# Side-chain swaps in a nanobody against a bacterial cytidylyltransferase

The starting design is a 114-residue nanobody that lies against loops, strands and helices of its target, 2-C-methyl-D-erythritol 4-phosphate cytidylyltransferase from the Bacteroidota/Chlorobiota group. Every structure and binding effect here is a computed prediction, not a measurement.

Target: MAVLIPAAGGGRRLGGRPKQFRALGEHPVLVQVLLSFERHPAVGHAVVAAPESRVTDVTDRLQAEGLSVLTAVVGGGADRQSSVQHALRAVPDPVNTVLVHDAARPFVAAAQVQAVVQAVRTGGAASLVVPVADTLRRGDADRLGETVSRDGLYRMQTPQGFRREWLEHAHRRASAEDLAATDDVALVQHLDHDVAPVPGSRRNFKITTPDDWALAQALWPTWRDAPERFDLSSSASS

Starting binder: DVQLQESGGGLVQAGGSLRLSCAASGSTSGIFTMGWWRQAPGKEREFVARITTTGIPFLADSVKGRFTISIDSAENTLALQMNRLKPEDTAVYYCFAVKDRSYWGQGTQVTVSS

Backbone model:
């Protein structure tokens, strides 16, 4: 499989740097994410979409890490959706399955990646999800309204996995229709393909706020050496 | 936009060696990775090896210890040294390069006789 890492976002800076380029332990968050796939036996290729102005700099930085899975660094687009589309073009033609993974989710377990891979092989598309833990309520700026049932609701995570032909078609359709979505599941569902839910973990949060960054730094010493990071132990024991 | 020309294929006895070469020409600026895929008759294409333009290699498990990949990034010339060849290595070997998309050569035949 190939993993696509959209990392071109000029989103909210954390301490004067884009979040994916800040250090988490001894490496930038982006490198910690790539290491999860470098060590995963199902992933043979990684394509990173970086800001167009940063492609050379990001390329040099990632090459210095010696990541053998890294196959390309491409210029991203105006948004996450277009950055995924650009990365997808750089996947070698014989590769028939792809994962999309956020550059700001360093705490993905190897077994969860493998479960997405297997679900893609079975049904063509899958995504990590977690159940909604908190009570959900409608409301506006002035008042809270009705409770929304959490039954059948998920919080979306990555990796999200797809047959390559489905994801390519979904992005072509979205461009033709000027359709914007927040993730690739929505684009593939627009083609009437089913996407299987795969259990994720609350640990696999996206680093988006200063509080998320503080949690990531606190978790990192435990995660760095955790067996779950690289070990497929459940698959190997059966 | 990018043109790839393979050379060095041929017939060799089992246990022998071959060296494949691939030269990239045309719009070669921005090539990040070059490498090899192979296809045996009646089989799907199989990844063999790739290398970044700064020399970071990655080899498939089936060829580790037997094959060595190298690049002259100044000339965009790729080489694959194949040692201890087996009949199972018989295939058409395709050079590939990646920048904004994948580019492919036309392939060179490698035949390993038992």
């Amino acid at each position: 499989m190939a993993v696509l890492i959209p990392a071109a976002g000029g989103g909210r800076r954390l301490g004067g740097r884009p979040k994916q380029f800040r250090a988490l332990g001894e490496h930038p968050v982006l490198v910690q994410v790539l290491l999860s796939f470098e060590r995963h036996p199902a992933v043979g290729h990684a394509v990173v979409a970086a800001p167009e102005s940063r492609v050379t700099d990001v390329t040099d930085r990632l090459q210095a890490e010696g990541l053998s899975v890294l196959t390309a660094v491409v210029g991203g687009g105006a948004d996450r959706q277009s950055s995924v589309q650009h990365a997808l073009r750089a996947v070698p033609d014989p590769v028939n399955t792809v994962l999309v993974h956020d550059a700001a989710r360093p705490f993905v377990a190897a077994a969860q990646v493998q479960a997405v891979v297997q679900a893609v092989r079975t049904g063509g598309a899958a995504s990590l999800v977690v159940p909604v833990a908190d009570t959900l309520r409608r409301g506006d700026a002035d008042r809270l309204g009705e409770t929304v049932s959490r039954d059948g609701l998920y919080r979306m995570q990555t990796p999200q996995g797809f047959r390559r032909e489905w994801l390519e078609h979904a992005h072509r359709r979205a461009s033709a229709e000027d359709l914007a979505a927040t993730d690739d599941v929505a684009l593939v569902q627009h083609l009437d393909h089913d996407v299987a839910p795969v259990p994720g973990s609350r640990r696999n949060f996206k680093i988006t706020t200063p509080d998320d960054w503080a949690l990531a730094q606190a978790l990192w010493p435990t995660w760095r050496d955790a067996p779950e990071r690289f070990d497929l132990s459940s698959s190997a024991s059966s | 936009d990018v043109q790839l020309q393979e050379s060095g294929g041929g017939l060799v006895q089992a246990g022998g060696s071959l060296r494949l070469s691939c030269a990239a020409s045309g719009s070669t600026s921005g090539i990040f990775t070059m490498g090899w895929w192979r296809q045996a008759p009646g089989k799907e294409r199989e990844f063999v090896a790739r290398i970044t333009t700064t020399g970071i290699p990655f080899l498939a498990d089936s060829v580790k210890g037997r094959f060595t990949i190298s690049i002259d990034s100044a000339e965009n010339t790729l080489a694959l040294q194949m040692n201890r060849l087996k009949p199972e290595d018989t295939a058409v070997y395709y050079c590939f390069a990646v920048k904004d998309r994948s580019y492919w050569g036309q392939g060179t035949q490698v035949t390993v006789s038992s």

Numbering runs sequentially along each chain, without an antibody scheme. The binder's CDR1 sets F32 between a target helix and strand, while CDR2 reaches the neighboring loops with R50. CDR3 and framework residues W37, R45 and W104 meet the target stretch from A90 to V95. Each design below is made from, and compared with, the best so far, called the parent.

## T33K

Binder T33, in CDR1, hydrogen-bonds to the backbone of target T71. With lysine here, the complex is predicted to be far less stable. No reliable pose emerges; lysine is probably too long for a site so close to the target's main chain.

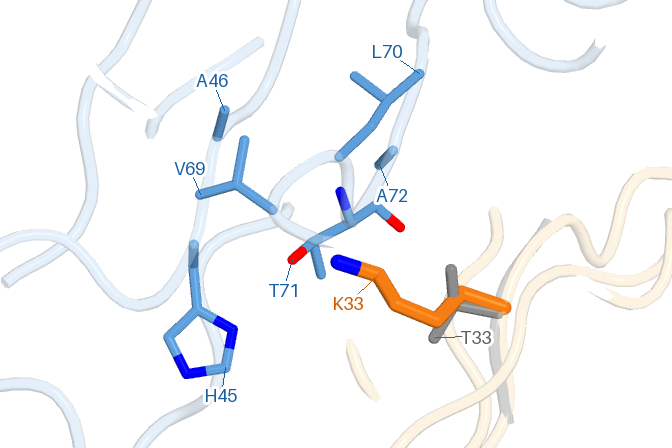
T33K laid onto the parent's pose near target L70, T71 and A72, with the old side chain gray, the new one orange and target residues blue. These views use one predicted model apiece and draw its polar contacts as dashes; a bond that most other predictions lack is treated as absent in the text.

## K99V + R101W

In CDR3, K99 grazes target A72, V74 and A90, and R101 grazes target R89 and A90. In predicted binding, K99V + R101W leaves the parent with a large advantage. The design cannot be placed with confidence. Such faint contacts don't explain that, though two new hydrophobic residues might reshape the loop.

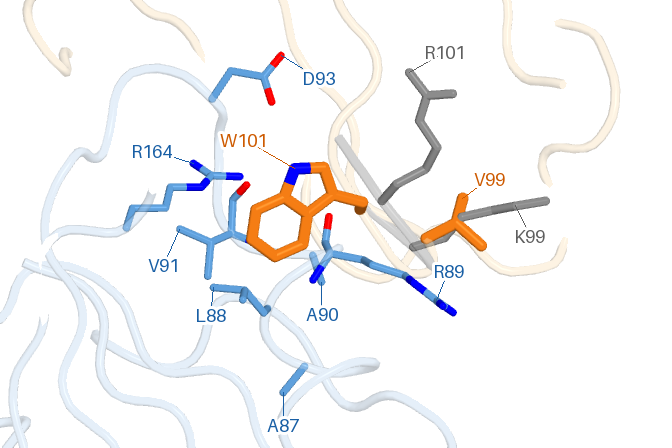
K99V + R101W superimposed on the parent's pose, near target R89, A90 and D93.

## V98I

Binder V98, also in CDR3, rests on target A90. Relative to the parent, isoleucine makes the modelled interaction stronger. I98 keeps that contact and reaches target P92, so its extra methyl group probably fills a small nonpolar gap. This design becomes the parent.

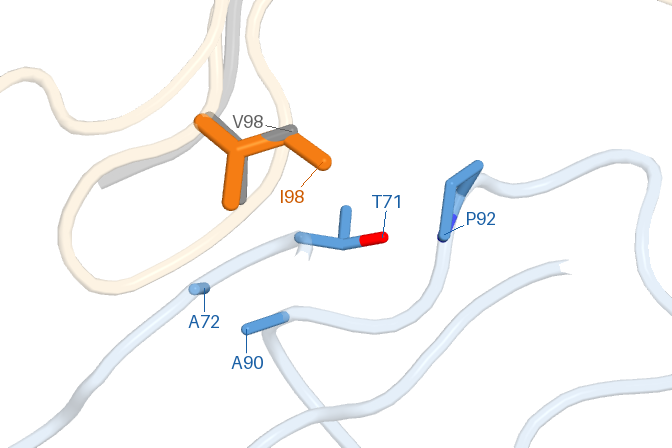
V98I beside target A90 and P92.

## F32A + R101N

Binder F32 nestles among target T59, Q63 and L70 through V73, and in this parent binder R101 leans on target R89. Evaluating F32A + R101N predicts much poorer binding, with no convincing placement. Losing the ring plausibly empties a broad contact, although the two swaps cannot be separated.

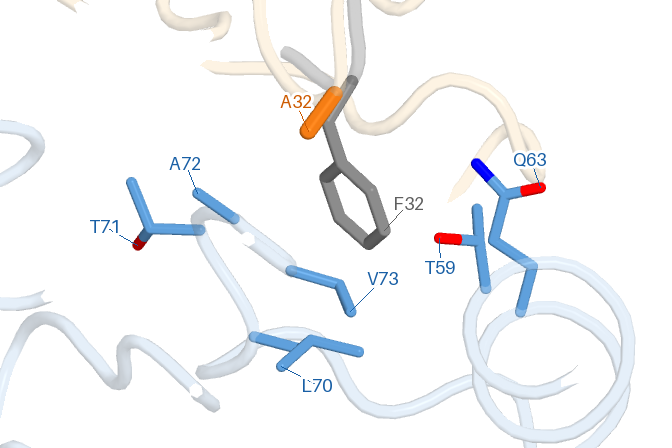
F32A on the parent's pose, among target T59, Q63 and L70 through V73.

## R50S

From CDR2, R50 hydrogen-bonds to the backbone of target G44, S68 and V69, and to target H45 and T71. If the binder takes serine instead, the complex is expected to be far less stable. The pose becomes uncertain, presumably because serine cannot bridge the loops that arginine's long, branched donor group holds together.

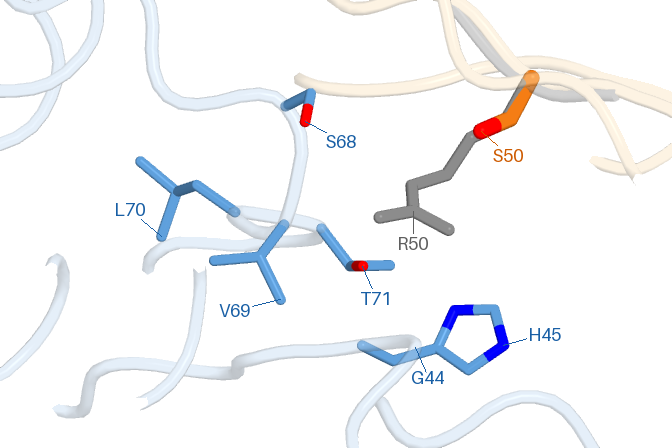
R50S overlaid on the parent's pose, with target G44, H45, S68, V69 and T71.

## T54S + F58R

Both swaps fall in CDR2, where T54 touches target Q63 and F58 lies on target S68. Against the parent, the predicted advantage goes to the new design. S54 keeps its contact, while R58 hydrogen-bonds to target S68 and the V43 backbone and lies along target G44, S68 and V69. Arginine's polar contacts are a plausible reason, but neither swap is tested alone. Both are carried forward.

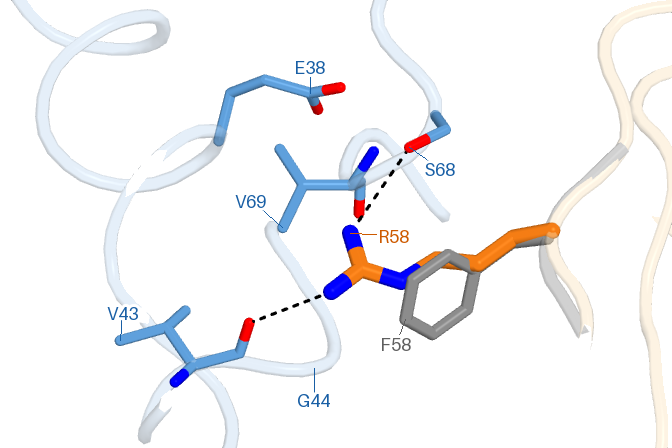
F58R near target V43, G44, S68 and V69.

## R58Y + R101F

Here aromatics replace binder R58, which links the target's V43 and S68 loops, and binder R101, which skims target R89 and A90. The pair makes the computed interaction much weaker than the parent's. Y58 only rests on target S68, and F101 settles against target R89. The lost hydrogen bonds may outweigh that added packing.

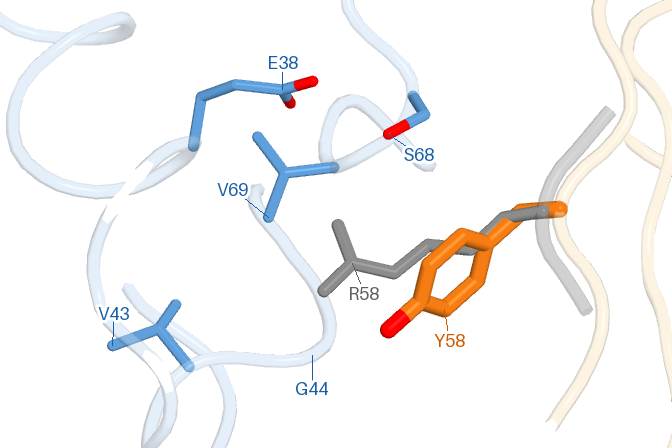
R58Y with target V43, G44, S68 and V69.

## F32V

This swap puts valine in place of the binder ring that spans target T59, Q63 and L70 through V73. The calculation suggests poorer binding. V32 reaches only target A72, and other contacts shift: binder T33 gains a bond to the target L70 backbone, while binder W37 leaves target P92. Hydrophobic character without the ring's breadth seems insufficient.

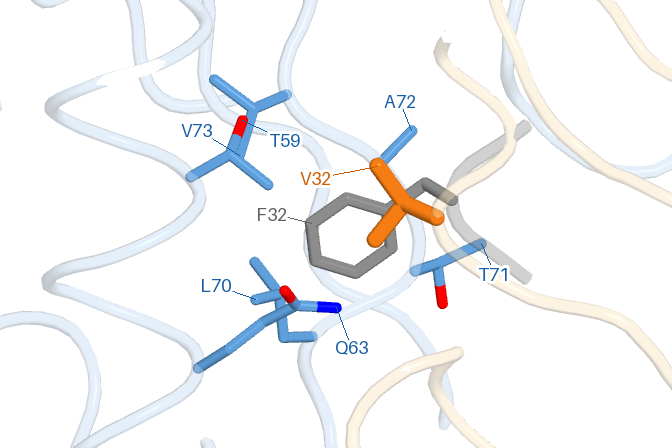
F32V facing target T59, Q63 and L70 through V73.

## R50N + S102Y

Binder R50 bonds to target H45 and the backbone of G44, S68 and V69, while S102 in CDR3 bonds to target D93. With R50N + S102Y, the modelled complex is far less stable and has no dependable pose. Asparagine, like serine, is probably too short at position 50, though the bulky tyrosine could also contribute.

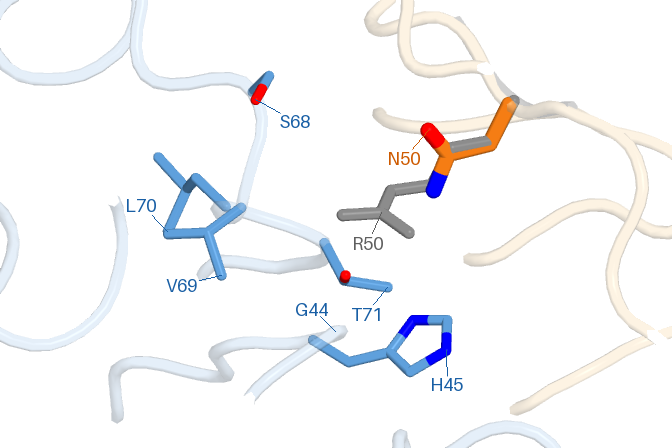
R50N placed on the parent's pose, near target G44, H45, S68 and V69.

## I56F + S102G

In CDR2, I56 covers target G66 and S68; binder S102 holds target D93. Comparing I56F + S102G with the parent, predicted binding strongly favors the parent. F56 retains only target G66, and G102 merely brushes target R89. Binder F47, R58 and W104 also lose packing, although binder T53 gains a bond to target Q63. An ill-fitting ring, the missing serine bond or a looser CDR3 could each be responsible.

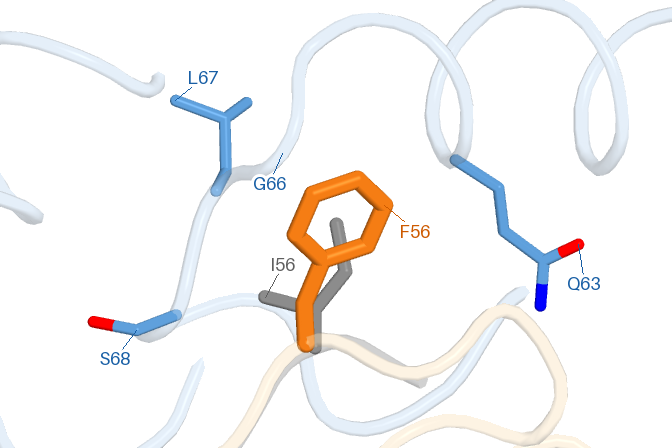
I56F beside target G66, L67 and S68.

## P57S + R101Y

Binder P57, in CDR2, hardly meets target S68, and binder R101 is just as peripheral to target R89 and A90. Relative to the parent, P57S + R101Y weakens the predicted interaction. S57 stays marginal, Y101 leans on target R89, and binder R58 trades packing on target G44 for a backbone bond. These contacts offer no clear explanation; proline may help hold CDR2 in shape.

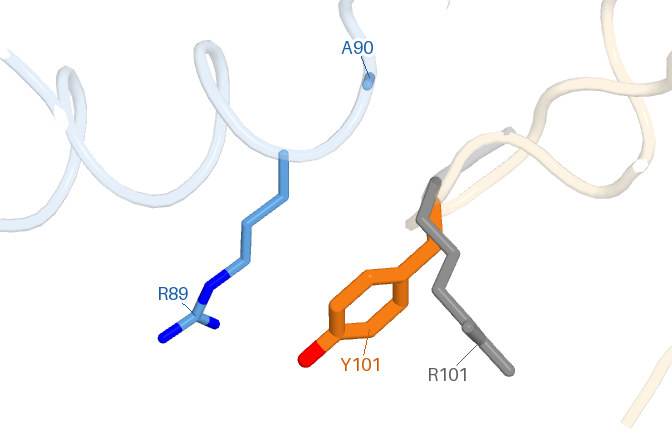
R101Y next to target R89 and A90.

## I98L

Binder I98 sits against target A90 and P92. Modelling its isomer leucine suggests much poorer binding. L98 keeps target P92 but exchanges A90 for T71, and binder R58 moves its backbone bond from target V43 to G44. Valine and isoleucine both branch next to the main chain, which may suit this spot, though the size of the loss is hard to explain.

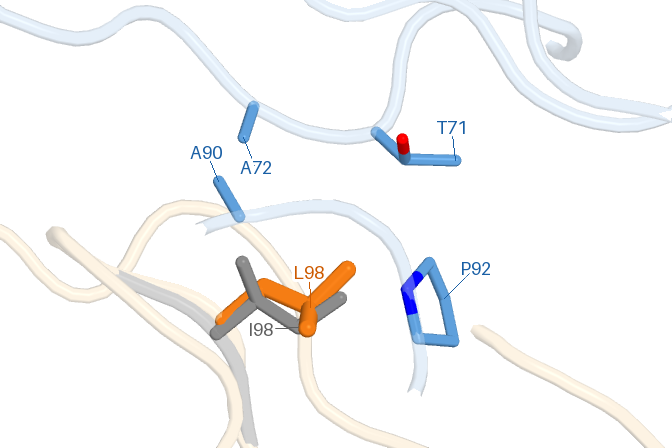
I98L among target T71, A72, A90 and P92.

## T52F

T52 in CDR2 makes only glancing contact with target Q63 and L70. Given phenylalanine there, the binder is predicted to form a far less stable complex. No trustworthy pose results. A lightly contacting position need not have spare room, and the ring may crowd the target or its own loop.

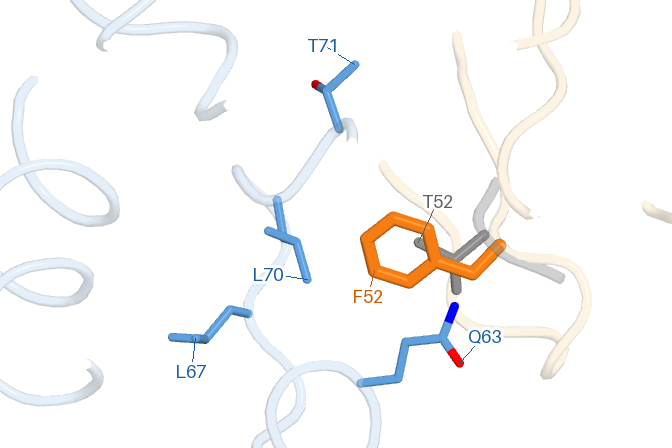
T52F laid over the parent's pose, near target Q63, L67 and L70.

## S102N

Binder S102 hydrogen-bonds to target D93. Between S102N and the parent, a large predicted advantage goes to the swap. N102 keeps that bond, adds bonds to the backbone of target R89, V91 and D93, and fits against target P92 and D93. Its amide reaches farther than a hydroxyl and offers separate donor and acceptor groups, which likely suits this exposed main chain. This design is the new parent.

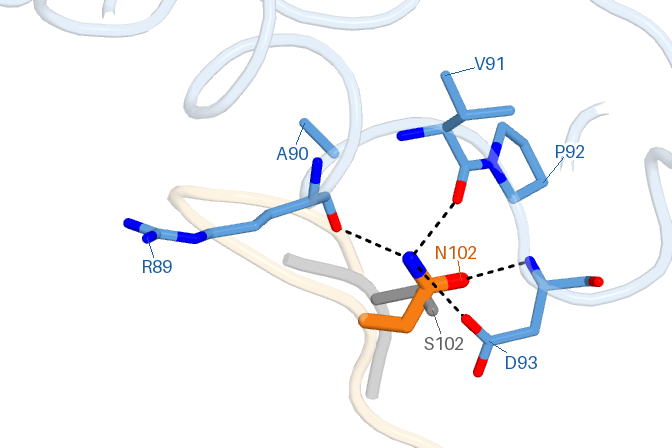
S102N alongside target R89 through D93.

## F32Y + R58Y

Binder F32 fills its site between helix and strand, and in this parent binder R58 adds a salt bridge with target E38 to its loop contacts. Tyrosine at both positions makes the modelled interaction much weaker. Y32 keeps the same neighbors, but Y58 touches only target S68, and binder N102 loses a bond to target D93. Losing arginine is the likelier cause, though the added hydroxyl at position 32 may cost something too.

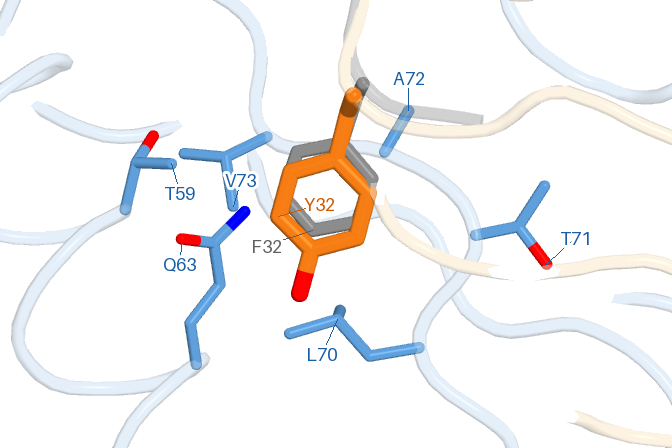
F32Y amid target T59, Q63 and L70 through V73.

## I56S

Binder I56 lies over target G66 and S68. Computation points to poorer binding with serine. S56 contacts only target G66, and a new bond from binder T53 to target Q63 apparently fails to compensate. Phenylalanine loses the same S68 contact, so isoleucine's shape may matter as well as its hydrophobicity.

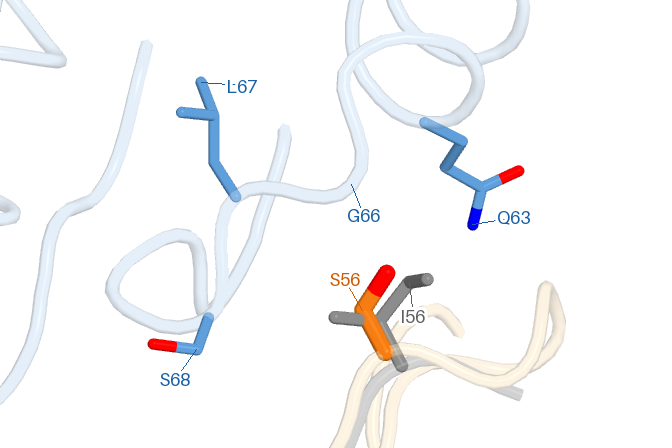
I56S near target Q63, G66 and S68.

## F32W

Tryptophan replaces binder F32 against target T59, Q63 and L70 through V73. With this swap, the complex is expected to be less stable. W32 keeps all those neighbors and even hydrogen-bonds to target T59, so the contacts don't account for the loss. The larger ring may fit with some strain.

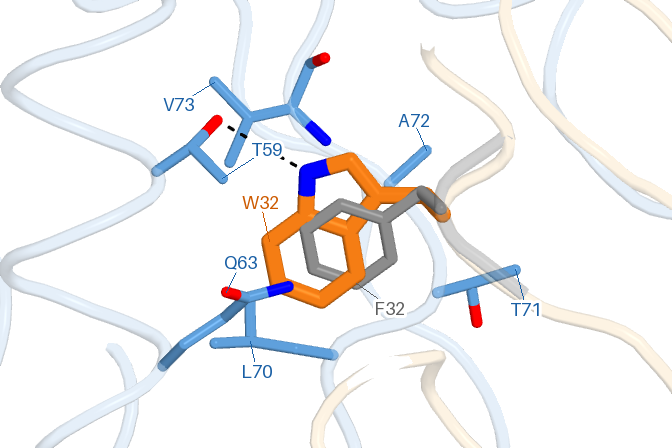
F32W against target T59, Q63 and L70 through V73.

## V98I + T54S + F58R + S102N

The best design overall carries these four swaps. It is predicted to bind far better than the start, with a confidently modelled interface.

Final binder: DVQLQESGGGLVQAGGSLRLSCAASGSTSGIFTMGWWRQAPGKEREFVARITTSGIPRLADSVKGRFTISIDSAENTLALQMNRLKPEDTAVYYCFAIKDRNYWGQGTQVTVSS

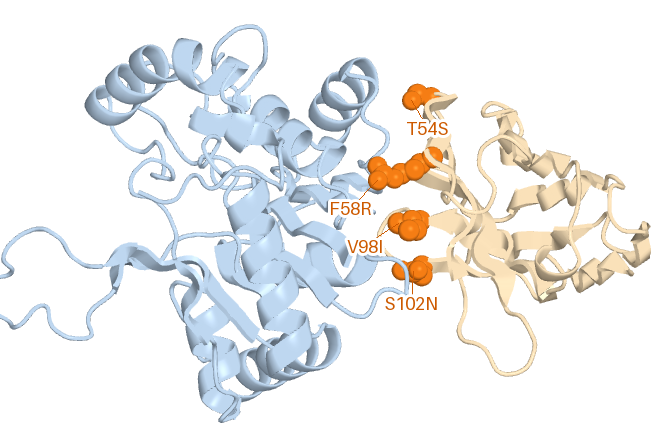
The whole final complex, with the target pale blue, the binder pale orange and the side chains changed from the start as orange spheres.

## What this target wants

The predictions favor polar side chains that reach the target's exposed backbone. On the binder, that means arginine at 50 for target G44, S68 and V69, and asparagine at 102 for target R89, V91 and D93. Arginine at 58, introduced alongside serine at 54, adds bonds to target E38, V43 and S68.

At nonpolar sites they favor a particular shape: phenylalanine at binder position 32 between helix and strand, isoleucine at 56 over target G66 and S68, and isoleucine at 98 against target A90 and P92. Binder framework residues W37, R45 and W104 gather around target P94, and binder F47 meets target H45, though none of these is varied.

The predictions argue against enlarging the binder's threonines at 33 and 52, shortening R50, resizing F32, or using serine at 56 or leucine at 98. Designs with tyrosine at 58 or a replacement for R101 also fare worse, but always with a second swap, so those cautions are less certain.